The target is UPF0301 protein JL107_10085 from Nakamurella flavida.

Target sequence: MIHPDLERPPAAGMLLIAAPALTDPHFRRTVIYLVAHGADGTVGVVVNRPSETGVDAVLPAWAPHTTRPHIVYAGGPVQTNSAMCLGVCRPEIDARSLDDTIAVTGSVVLIDLDAEPARLVGSLLGMRIYAGRAGWENGQLTEEIEQEAWYVVPGHPTDLLVPAADDLWFTALRRQRWPASLAAYEPFDLERN

Starting minibinder: RRRDRRRLAVVISPEGDVELYAFEQDDDGALVLVEVIRRIDDDELERLRERYSSVIFSDLRFD

Folding the sequences together gives this model.
Amino acid sequence: MIHPDLERPPAAGMLLIAAPALTDPHFRRTVIYLVAHGADGTVGVVVNRPSETGVDAVLPAWAPHTTRPHIVYAGGPVQTNSAMCLGVCRPEIDARSLDDTIAVTGSVVLIDLDAEPARLVGSLLGMRIYAGRAGWENGQLTEEIEQEAWYVVPGHPTDLLVPAADDLWFTALRRQRWPASLAAYEPFDLERN
Amino acid sequence: RRRDRRRLAVVISPEGDVELYAFEQDDDGALVLVEVIRRIDDDELERLRERYSSVIFSDLRFD
């Protein structure tokens, strides 16, 4: 039923894309960027759920440096009073050498929110701030994938910076090699028809 | 043993408990979650900082 190109092994930089069968309101219709995956679990952030909170209301020093629309994104149900900041480095920057960050994969970095944003912004194409996160304990994500709750596909660093968050679910699937890309056209419940 | 040092990100709970994510990078440079450490006191945190090459903080307190 699920094409192998949509069931790739989870790893940092992969996307979890909520399949139509996933009805949990925390995750229905979400795209999750995986920050890290390992034997003890997985952590990621929902990247396509904007919130009503401006970054200027909670982190005013960071607000002008975030990618438009300069809002906090709802990253998931775990620890919603804490945040992760993800940035995408410019091509000439070695992400693993950038101070006040941890390289996630490729040009994507996890940014220290205690840092001075002005020291980092010149090295970045953009960044976004996610309140809360998604977490899976040992074996949990594998079980959910086996239950066909998630497609697992490669992410691109610019997926973190897309201006229209609603389009990411569709565009991430459509860009997969045919025939796996046909999953982009699967009906959701009443909303899809 | 080649990757004895680990990178970590600190996520501070709204209740004040510190949760630590211990990471390593694989041969392709991708971040691997090695351990989630909950309820770390200040002495344990300082010892972890001596053992890890990078420590970042992530704390956004919504009231």
């Amino acid at each position: 039923m699920i094409h192998p190109d949509l069931e790739r092994p989870p790893a940092a930089g992969m996307l979890l894309i909520a399949a139509p069968a996933l009805t949990d309101p925390h995750f229905r219709r979400t795209v999750i960027y995986l920050v890290a995956h390992g034997a003890d679990g997985t952590v990621g952030v929902v990247v396509n759920r904007p919130s009503e909170t401006g970054v200027d209301a909670v982190l005013p020093a960071w607000a002008p440096h975030t990618t438009r629309p300069h809002i906090v994104y709802a990253g998931g149900p775990v620890q919603t009073n804490s945040a992760m900041c993800l940035g995408v480095c410019r091509p000439e920057i070695d992400a693993r050498s950038l101070d006040d960050t941890i390289a996630v994969t490729g040009s994507v970095v996890l940014i220290d929110l205690d840092a001075e944003p002005a020291r980092l912004v010149g090295s970045l194409l953009g960044m976004r701030i996610y309140a809360g996160r998604a977490g899976w304990e040992n074996g949990q994500l594998t079980e959910e994938i086996e239950q066909e709750a998630w497609y697992v596909v490669p992410g691109h660093p610019t997926d973190l910076l897309v201006p229209a968050a609603d389009d990411l679910w569709f565009t991430a699937l459509r860009r997969q090699r045919w025939p796996a890309s046909l999953a982009a056209y699967e009906p959701f419940d009443l909303e899809r028809n | 043993r080649r990757r004895d040092r680990r990178r970590l990100a600190v996520v501070i709970s709204p209740e004040g408990d510190v949760e630590l994510y211990a990471f390593e990078q694989d041969d392709d440079g991708a971040l691997v979650l090695v351990e989630v450490i909950r309820r770390i006191d200040d002495d344990e945190l300082e010892r972890l900082r001596e053992r890890y090459s990078s420590v970042i903080f992530s704390d956004l307190r919504f009231d």

All structures and binding changes described here are computed predictions rather than measurements.

## Design 1: position 29

The first edit is G to K at position 29, in the binder's third strand, where glycine only grazes target V104 and T105. Predicted binding is much weaker than for the starting design, which remains the baseline. No reliable bound arrangement emerges. Such faint contacts hardly explain the loss, but the site may need glycine's small size or backbone freedom.

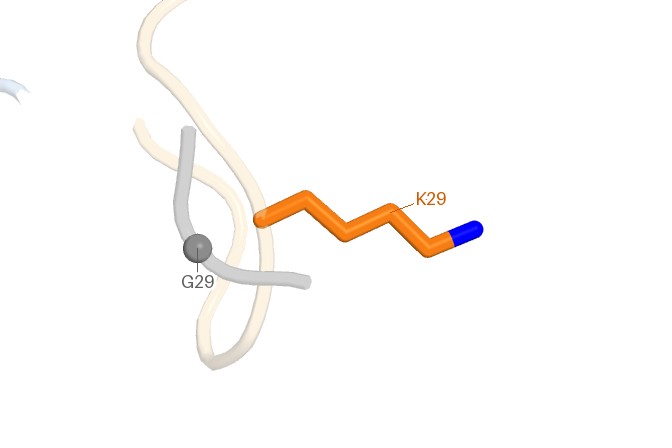
G to K at position 29, with no target residue near enough to draw; close-ups show old side chains gray, new ones orange and target residues blue. Throughout, dashed lines are the polar contacts of just the one model drawn; the description keeps to bonds found in a majority of the models.

## Design 2: positions 33 and 35

This design combines L to N at position 33 with E to N at position 35. Binder L33 rests against target A36, G41 and T42 and shares a backbone hydrogen bond with H37, while binder E35 brushes target D40. The pair makes predicted binding much weaker, and the binder cannot be placed with confidence. Replacing nonpolar packing with a polar amide is a plausible cause, although the edits are not separated.

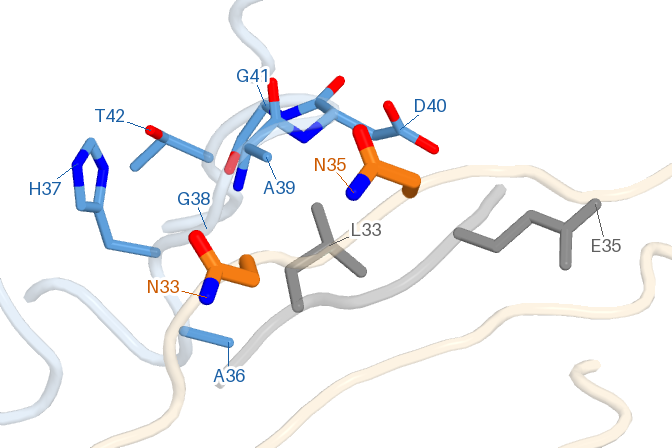
L to N at position 33 and E to N at position 35, overlaid on the baseline pose beside target A36 through T42.

## Design 3: position 23

F to Y at position 23 adds a hydroxyl to a second-strand ring that lies against target A36. Predicted binding becomes much weaker, with no dependable pose. The ring probably occupies a snug, nonpolar site where a hydroxyl finds neither room nor a hydrogen-bond partner.

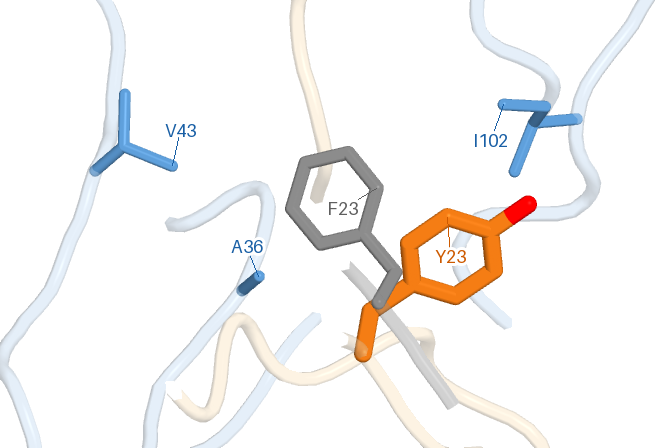
F to Y at position 23, overlaid on the baseline pose with target A36, V43 and I102.

## Design 4: position 31

The edit is L to E at position 31. This third-strand leucine nestles among target A36, I102 and V104, and its backbone pairs with that of V104. The result is weaker predicted binding. The binder adopts a different pose, with its E31 against target H156, likely because burying a carboxylate in the original hydrophobic patch is costly.

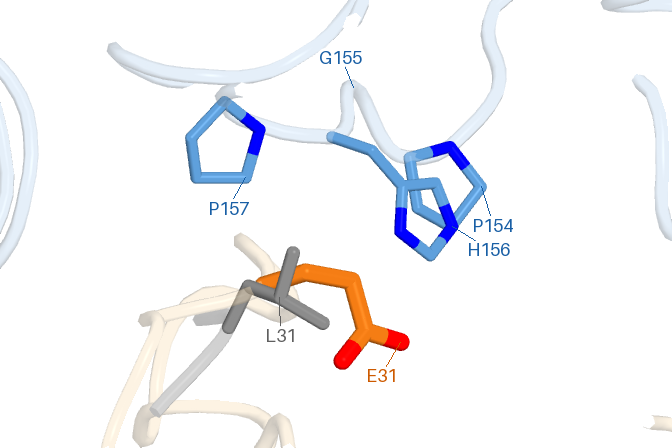
L to E at position 31 near target P154 through P157, with the old binder overlaid on the new pose.

## Design 5: positions 7 and 56

R to H at position 7 accompanies I to V at position 56. Binder R7, in the first strand, touches target I102; binder I56, in the fourth, contacts target T101, I102, L110 and D112. Predicted binding is much stronger, and both edits enter the baseline.

Binder H7 still meets target I102, but V56 sits differently from the isoleucine: its backbone hydrogen-bonds to target D112 and the backbone of L113, and it touches D114. Binder F23, V55 and F57 gain packing with target L110, I111 and A83, respectively. The salt bridge from binder E19 to target R133 disappears, as do the contacts of binder L33 with target A36 and binder L60 with target S82. The fourth strand seems to settle into better backbone pairing, though neither edit can be credited alone.

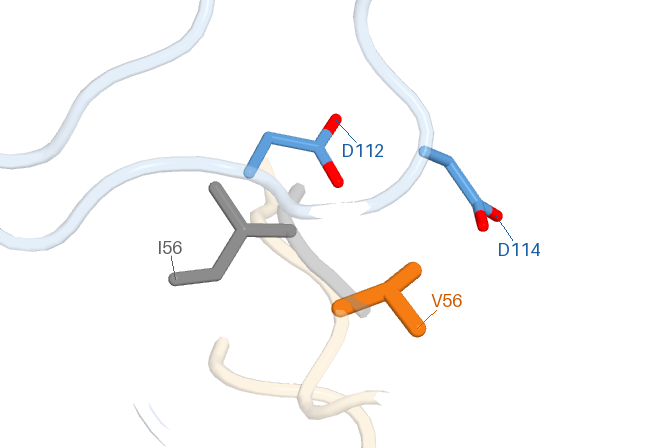
I to V at position 56 near target D112 and D114, with the old binder overlaid on the new pose.

## Design 6: position 19

E to Q at position 19 removes the charge from a second-strand residue that hydrogen-bonds to target Q79. Against the new baseline, predicted binding is weaker. Glutamine only skims target Q79 and R133. A carboxylate is probably the better acceptor here, and it can attract the nearby arginine even without a direct salt bridge.

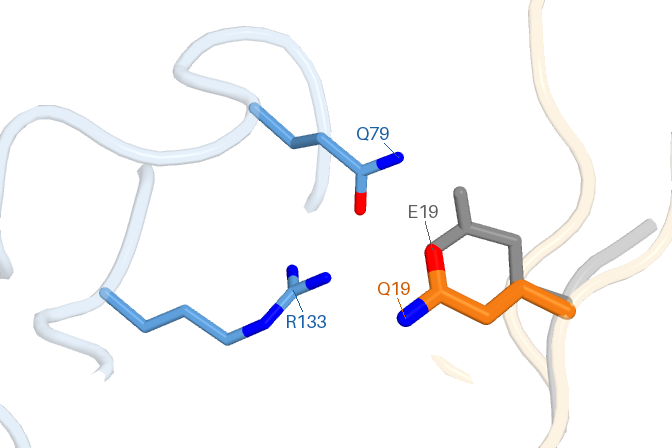
E to Q at position 19, with target Q79 and R133.

## Design 7: positions 9 and 33

Here A to G at position 9 joins L to F at position 33. Binder A9 has no consistent target contact, while L33 lies on target G41 and T42. Much weaker predicted binding follows. The pose changes, putting binder F33 against target V88, P91, L125, P157 and T158; binder G9 stays out of contact. The ring may be too bulky for the original site, or glycine may loosen the first strand.

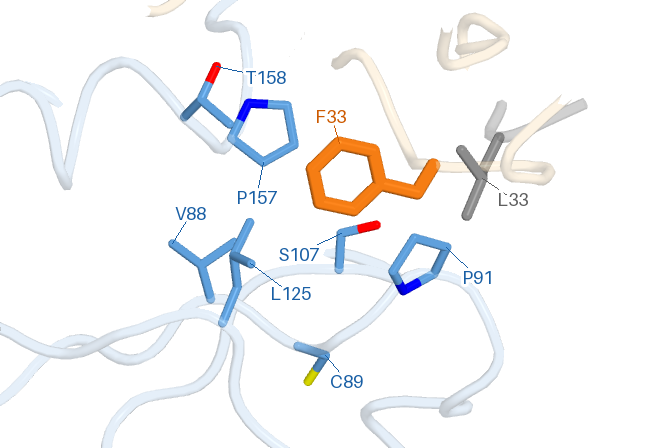
L to F at position 33 near target V88, P91, L125, P157 and T158, with the old binder overlaid on the new pose.

## Design 8: position 60

L to I at position 60 alters a loop residue that contacts target V58, L59, N81, A83 and A131 and pairs its backbone with that of N81. Predicted binding is essentially unchanged, and the baseline keeps leucine. Isoleucine preserves all these contacts, suggesting that either branching pattern fits in this setting.

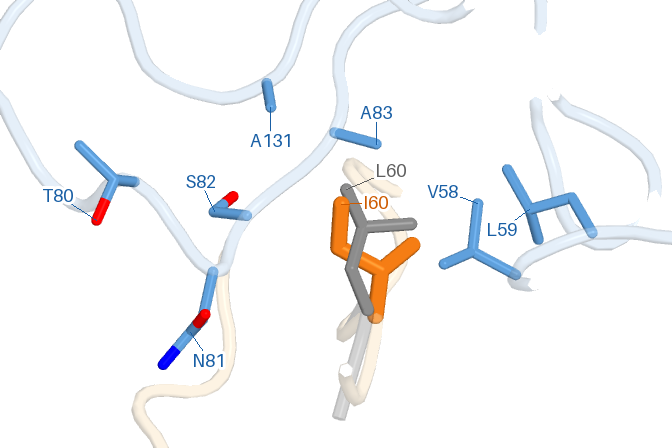
L to I at position 60, with target V58, L59, N81, A83 and A131.

## Design 9: position 54

The edit S to G at position 54 removes a fourth-strand side chain in marginal contact with target D112. Predicted binding turns out much weaker. Glycine grazes target I102 and D112, and binder E19 even regains its salt bridge, so the contacts do not explain the result. Added flexibility may destabilize the strand that presents binder V55 and V56.

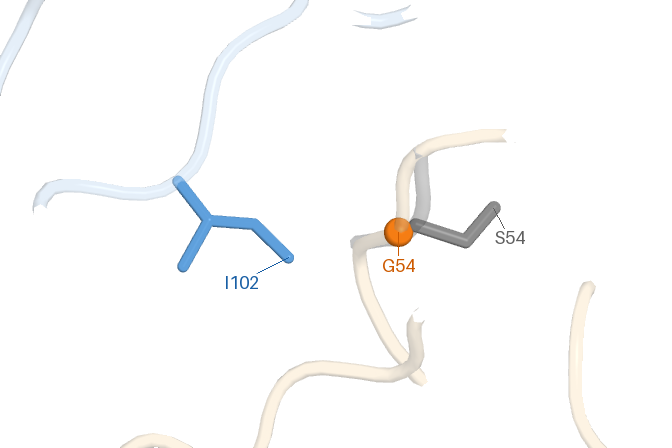
S to G at position 54, with target I102.

## Design 10: positions 11 and 59

V to L at position 11 comes with D to E at position 59. Binder V11 lightly touches target Q79, S82 and R133, and binder D59 brushes target N81. Together the edits give weaker predicted binding. The new leucine leans on target R133 and the glutamate remains peripheral, while binder F23 loses target L110. The longer side chains may disturb neighboring packing, but their separate effects are unknown.

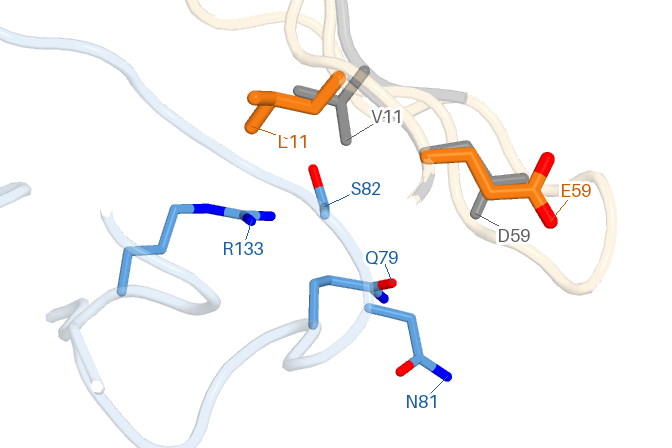
V to L at position 11 and D to E at position 59, with target Q79, N81, S82 and R133.

## Design 11: position 58

S to R at position 58 changes a loop residue that touches target L113 and shares a backbone hydrogen bond with target A83. Predicted binding is stronger, and this design becomes the baseline.

Arginine keeps both interactions and adds a salt bridge to target D114. Its reach and positive charge likely account for the gain. Elsewhere, binder E19 recovers its salt bridge with target R133, binder L31 pairs with the backbone of target H37, and binder D59 settles against target N81. Binder F57 and L60 give up packing with target A83 and A131, respectively.

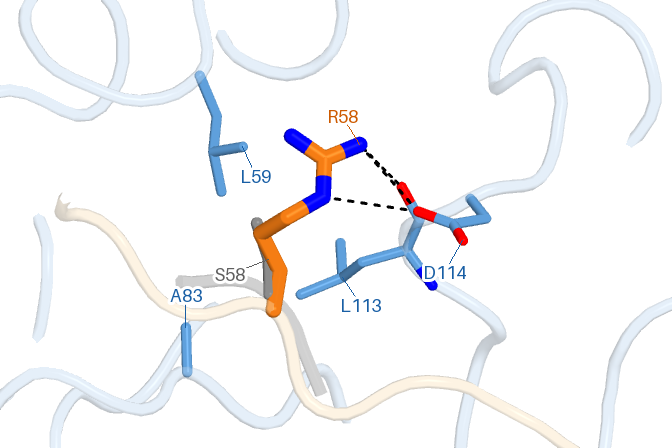
S to R at position 58, with target L59, A83, L113 and D114.

## Design 12: position 57

The edit is F to A at position 57, where the binder's ring sits against target M84, L110 and R133. This leaves predicted binding much weaker. Alanine makes only glancing contact with target S82, A83 and M84, and binder F23 loses target L110. A methyl group presumably cannot fill the space that the aromatic ring occupies among these long side chains.

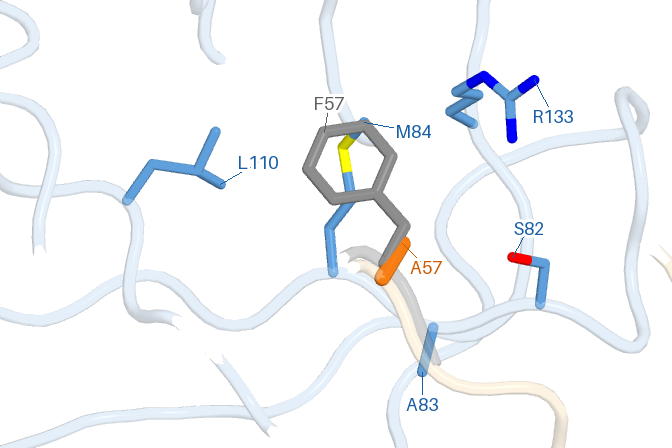
F to A at position 57, with target S82, A83, M84, L110 and R133.

## Design 13: position 60

L to I at position 60 is now made on the baseline carrying R58, in which the leucine contacts target V58, L59 and A83 and bonds to the backbone of N81. This time predicted binding is weaker. Isoleucine keeps those interactions and adds packing with target N81 and A131, but binder D59 and R61 lose target N81, and binder F23 loses target L110. Branching close to the backbone may suit this version of the loop less well, so an edit that is neutral in one setting can cost in another.

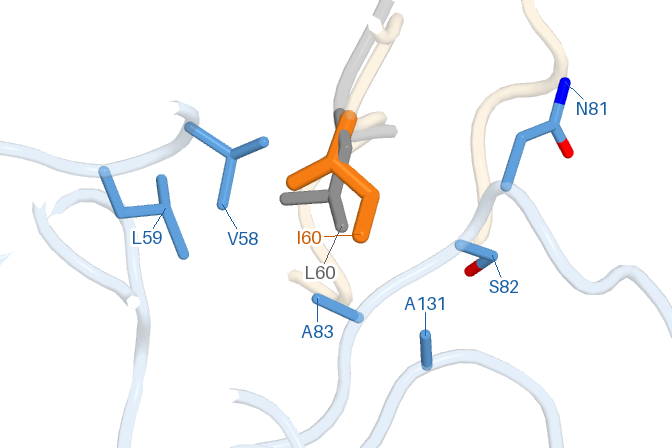
L to I at position 60, with target V58, L59, N81, S82, A83 and A131.

## Design 14: positions 19 and 60

This design pairs E to A at position 19 with L to F at position 60. Binder E19 hydrogen-bonds to target Q79 and forms a salt bridge with R133; binder L60 rests on target V58, L59 and A83. Predicted binding comes out weaker. Alanine makes no lasting contact, while phenylalanine trades target L59 for packing on N81 and A131. Losing the carboxylate is a likely contributor, consistent with design 6, but the ring may share responsibility.

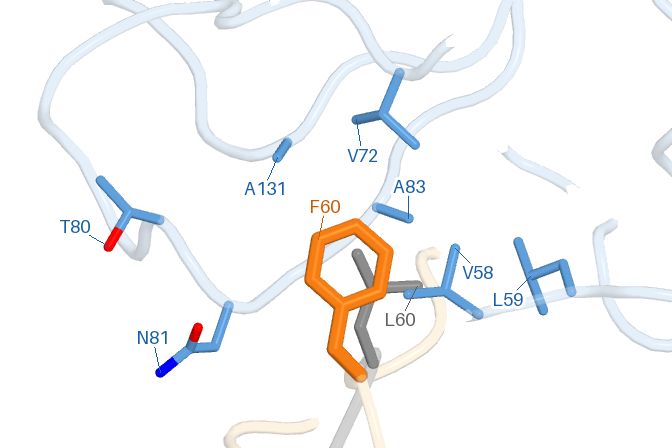
L to F at position 60, with target V58, L59, N81, A83 and A131.

## Design 15: position 31

L to F at position 31 enlarges the residue that contacts target A36, I102 and V104 and pairs with the backbones of H37 and V104. Predicted binding is much weaker, and no convincing pose is found. Since glutamate also fares poorly here, the site appears to select for both nonpolar character and leucine's size and shape.

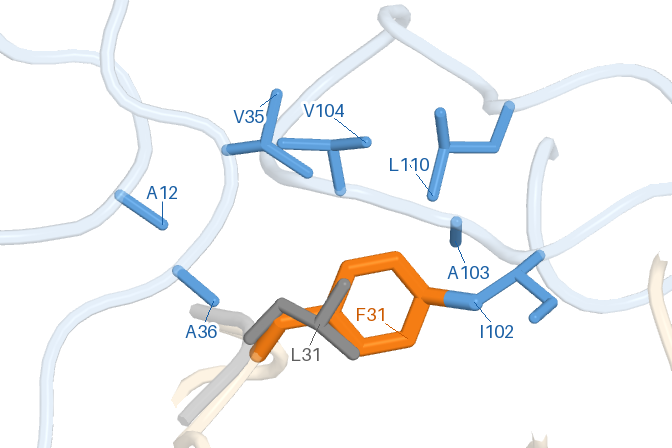
L to F at position 31, with target A12, V35, A36, I102, V104 and L110.

## Design 16: positions 54 and 59

S to H at position 54 is combined with D to E at position 59. Binder S54 skims target D112, and binder D59 lies against target N81. The outcome is weaker predicted binding. Histidine only brushes target I102 and D112, glutamate loosens the contact with N81, and binder R61 loses that contact. Both designs containing E59 fall behind, hinting that the shorter aspartate fits better, though neither isolates the edit.

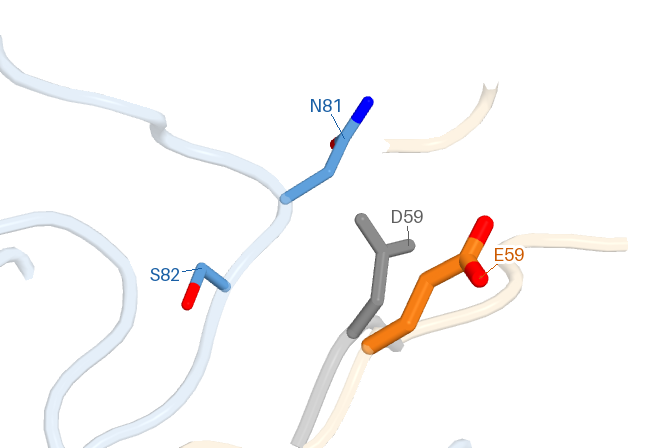
D to E at position 59, with target N81 and S82.

## What the predictions favor

The best design overall is design 11, with much stronger predicted binding than the start. It carries R to H at position 7, I to V at position 56 and S to R at position 58.

Final sequence: RRRDRRHLAVVISPEGDVELYAFEQDDDGALVLVEVIRRIDDDELERLRERYSSVVFRDLRFD

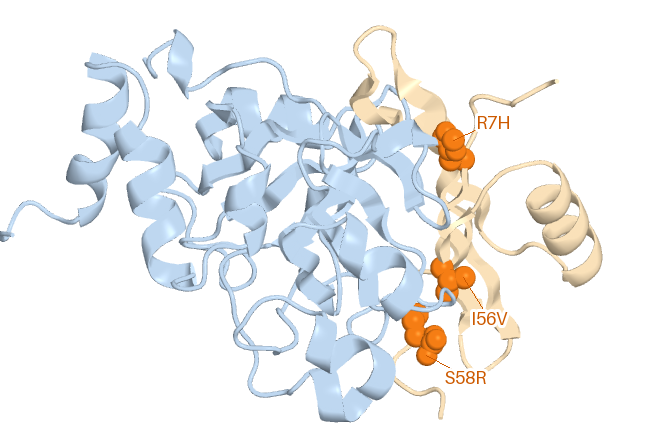
The final complex, with the target pale blue, the binder pale orange and side chains that differ from the start as orange spheres.

The predictions favor closely fitted nonpolar side chains: binder F23 and L31 on the target patch formed by A36, I102, V104 and L110, binder L33 beside target G41 and T42, and binder F57 against target M84, L110 and R133. Leucine is the safest choice at position 60, facing target V58 and L59. Backbone hydrogen bonds from binder positions 31, 56, 58 and 60 support this packing, with V56 favored in combination with H7.

Complementary charges complete the interface, with binder E19 near target Q79 and R133, and binder R58 reaching target D114. The predictions argue against a hydroxyl on the ring at position 23, an acid or an aromatic ring at 31, lysine in place of glycine at 29, glycine at 54, and removal of either the charge at 19 or the ring at 57.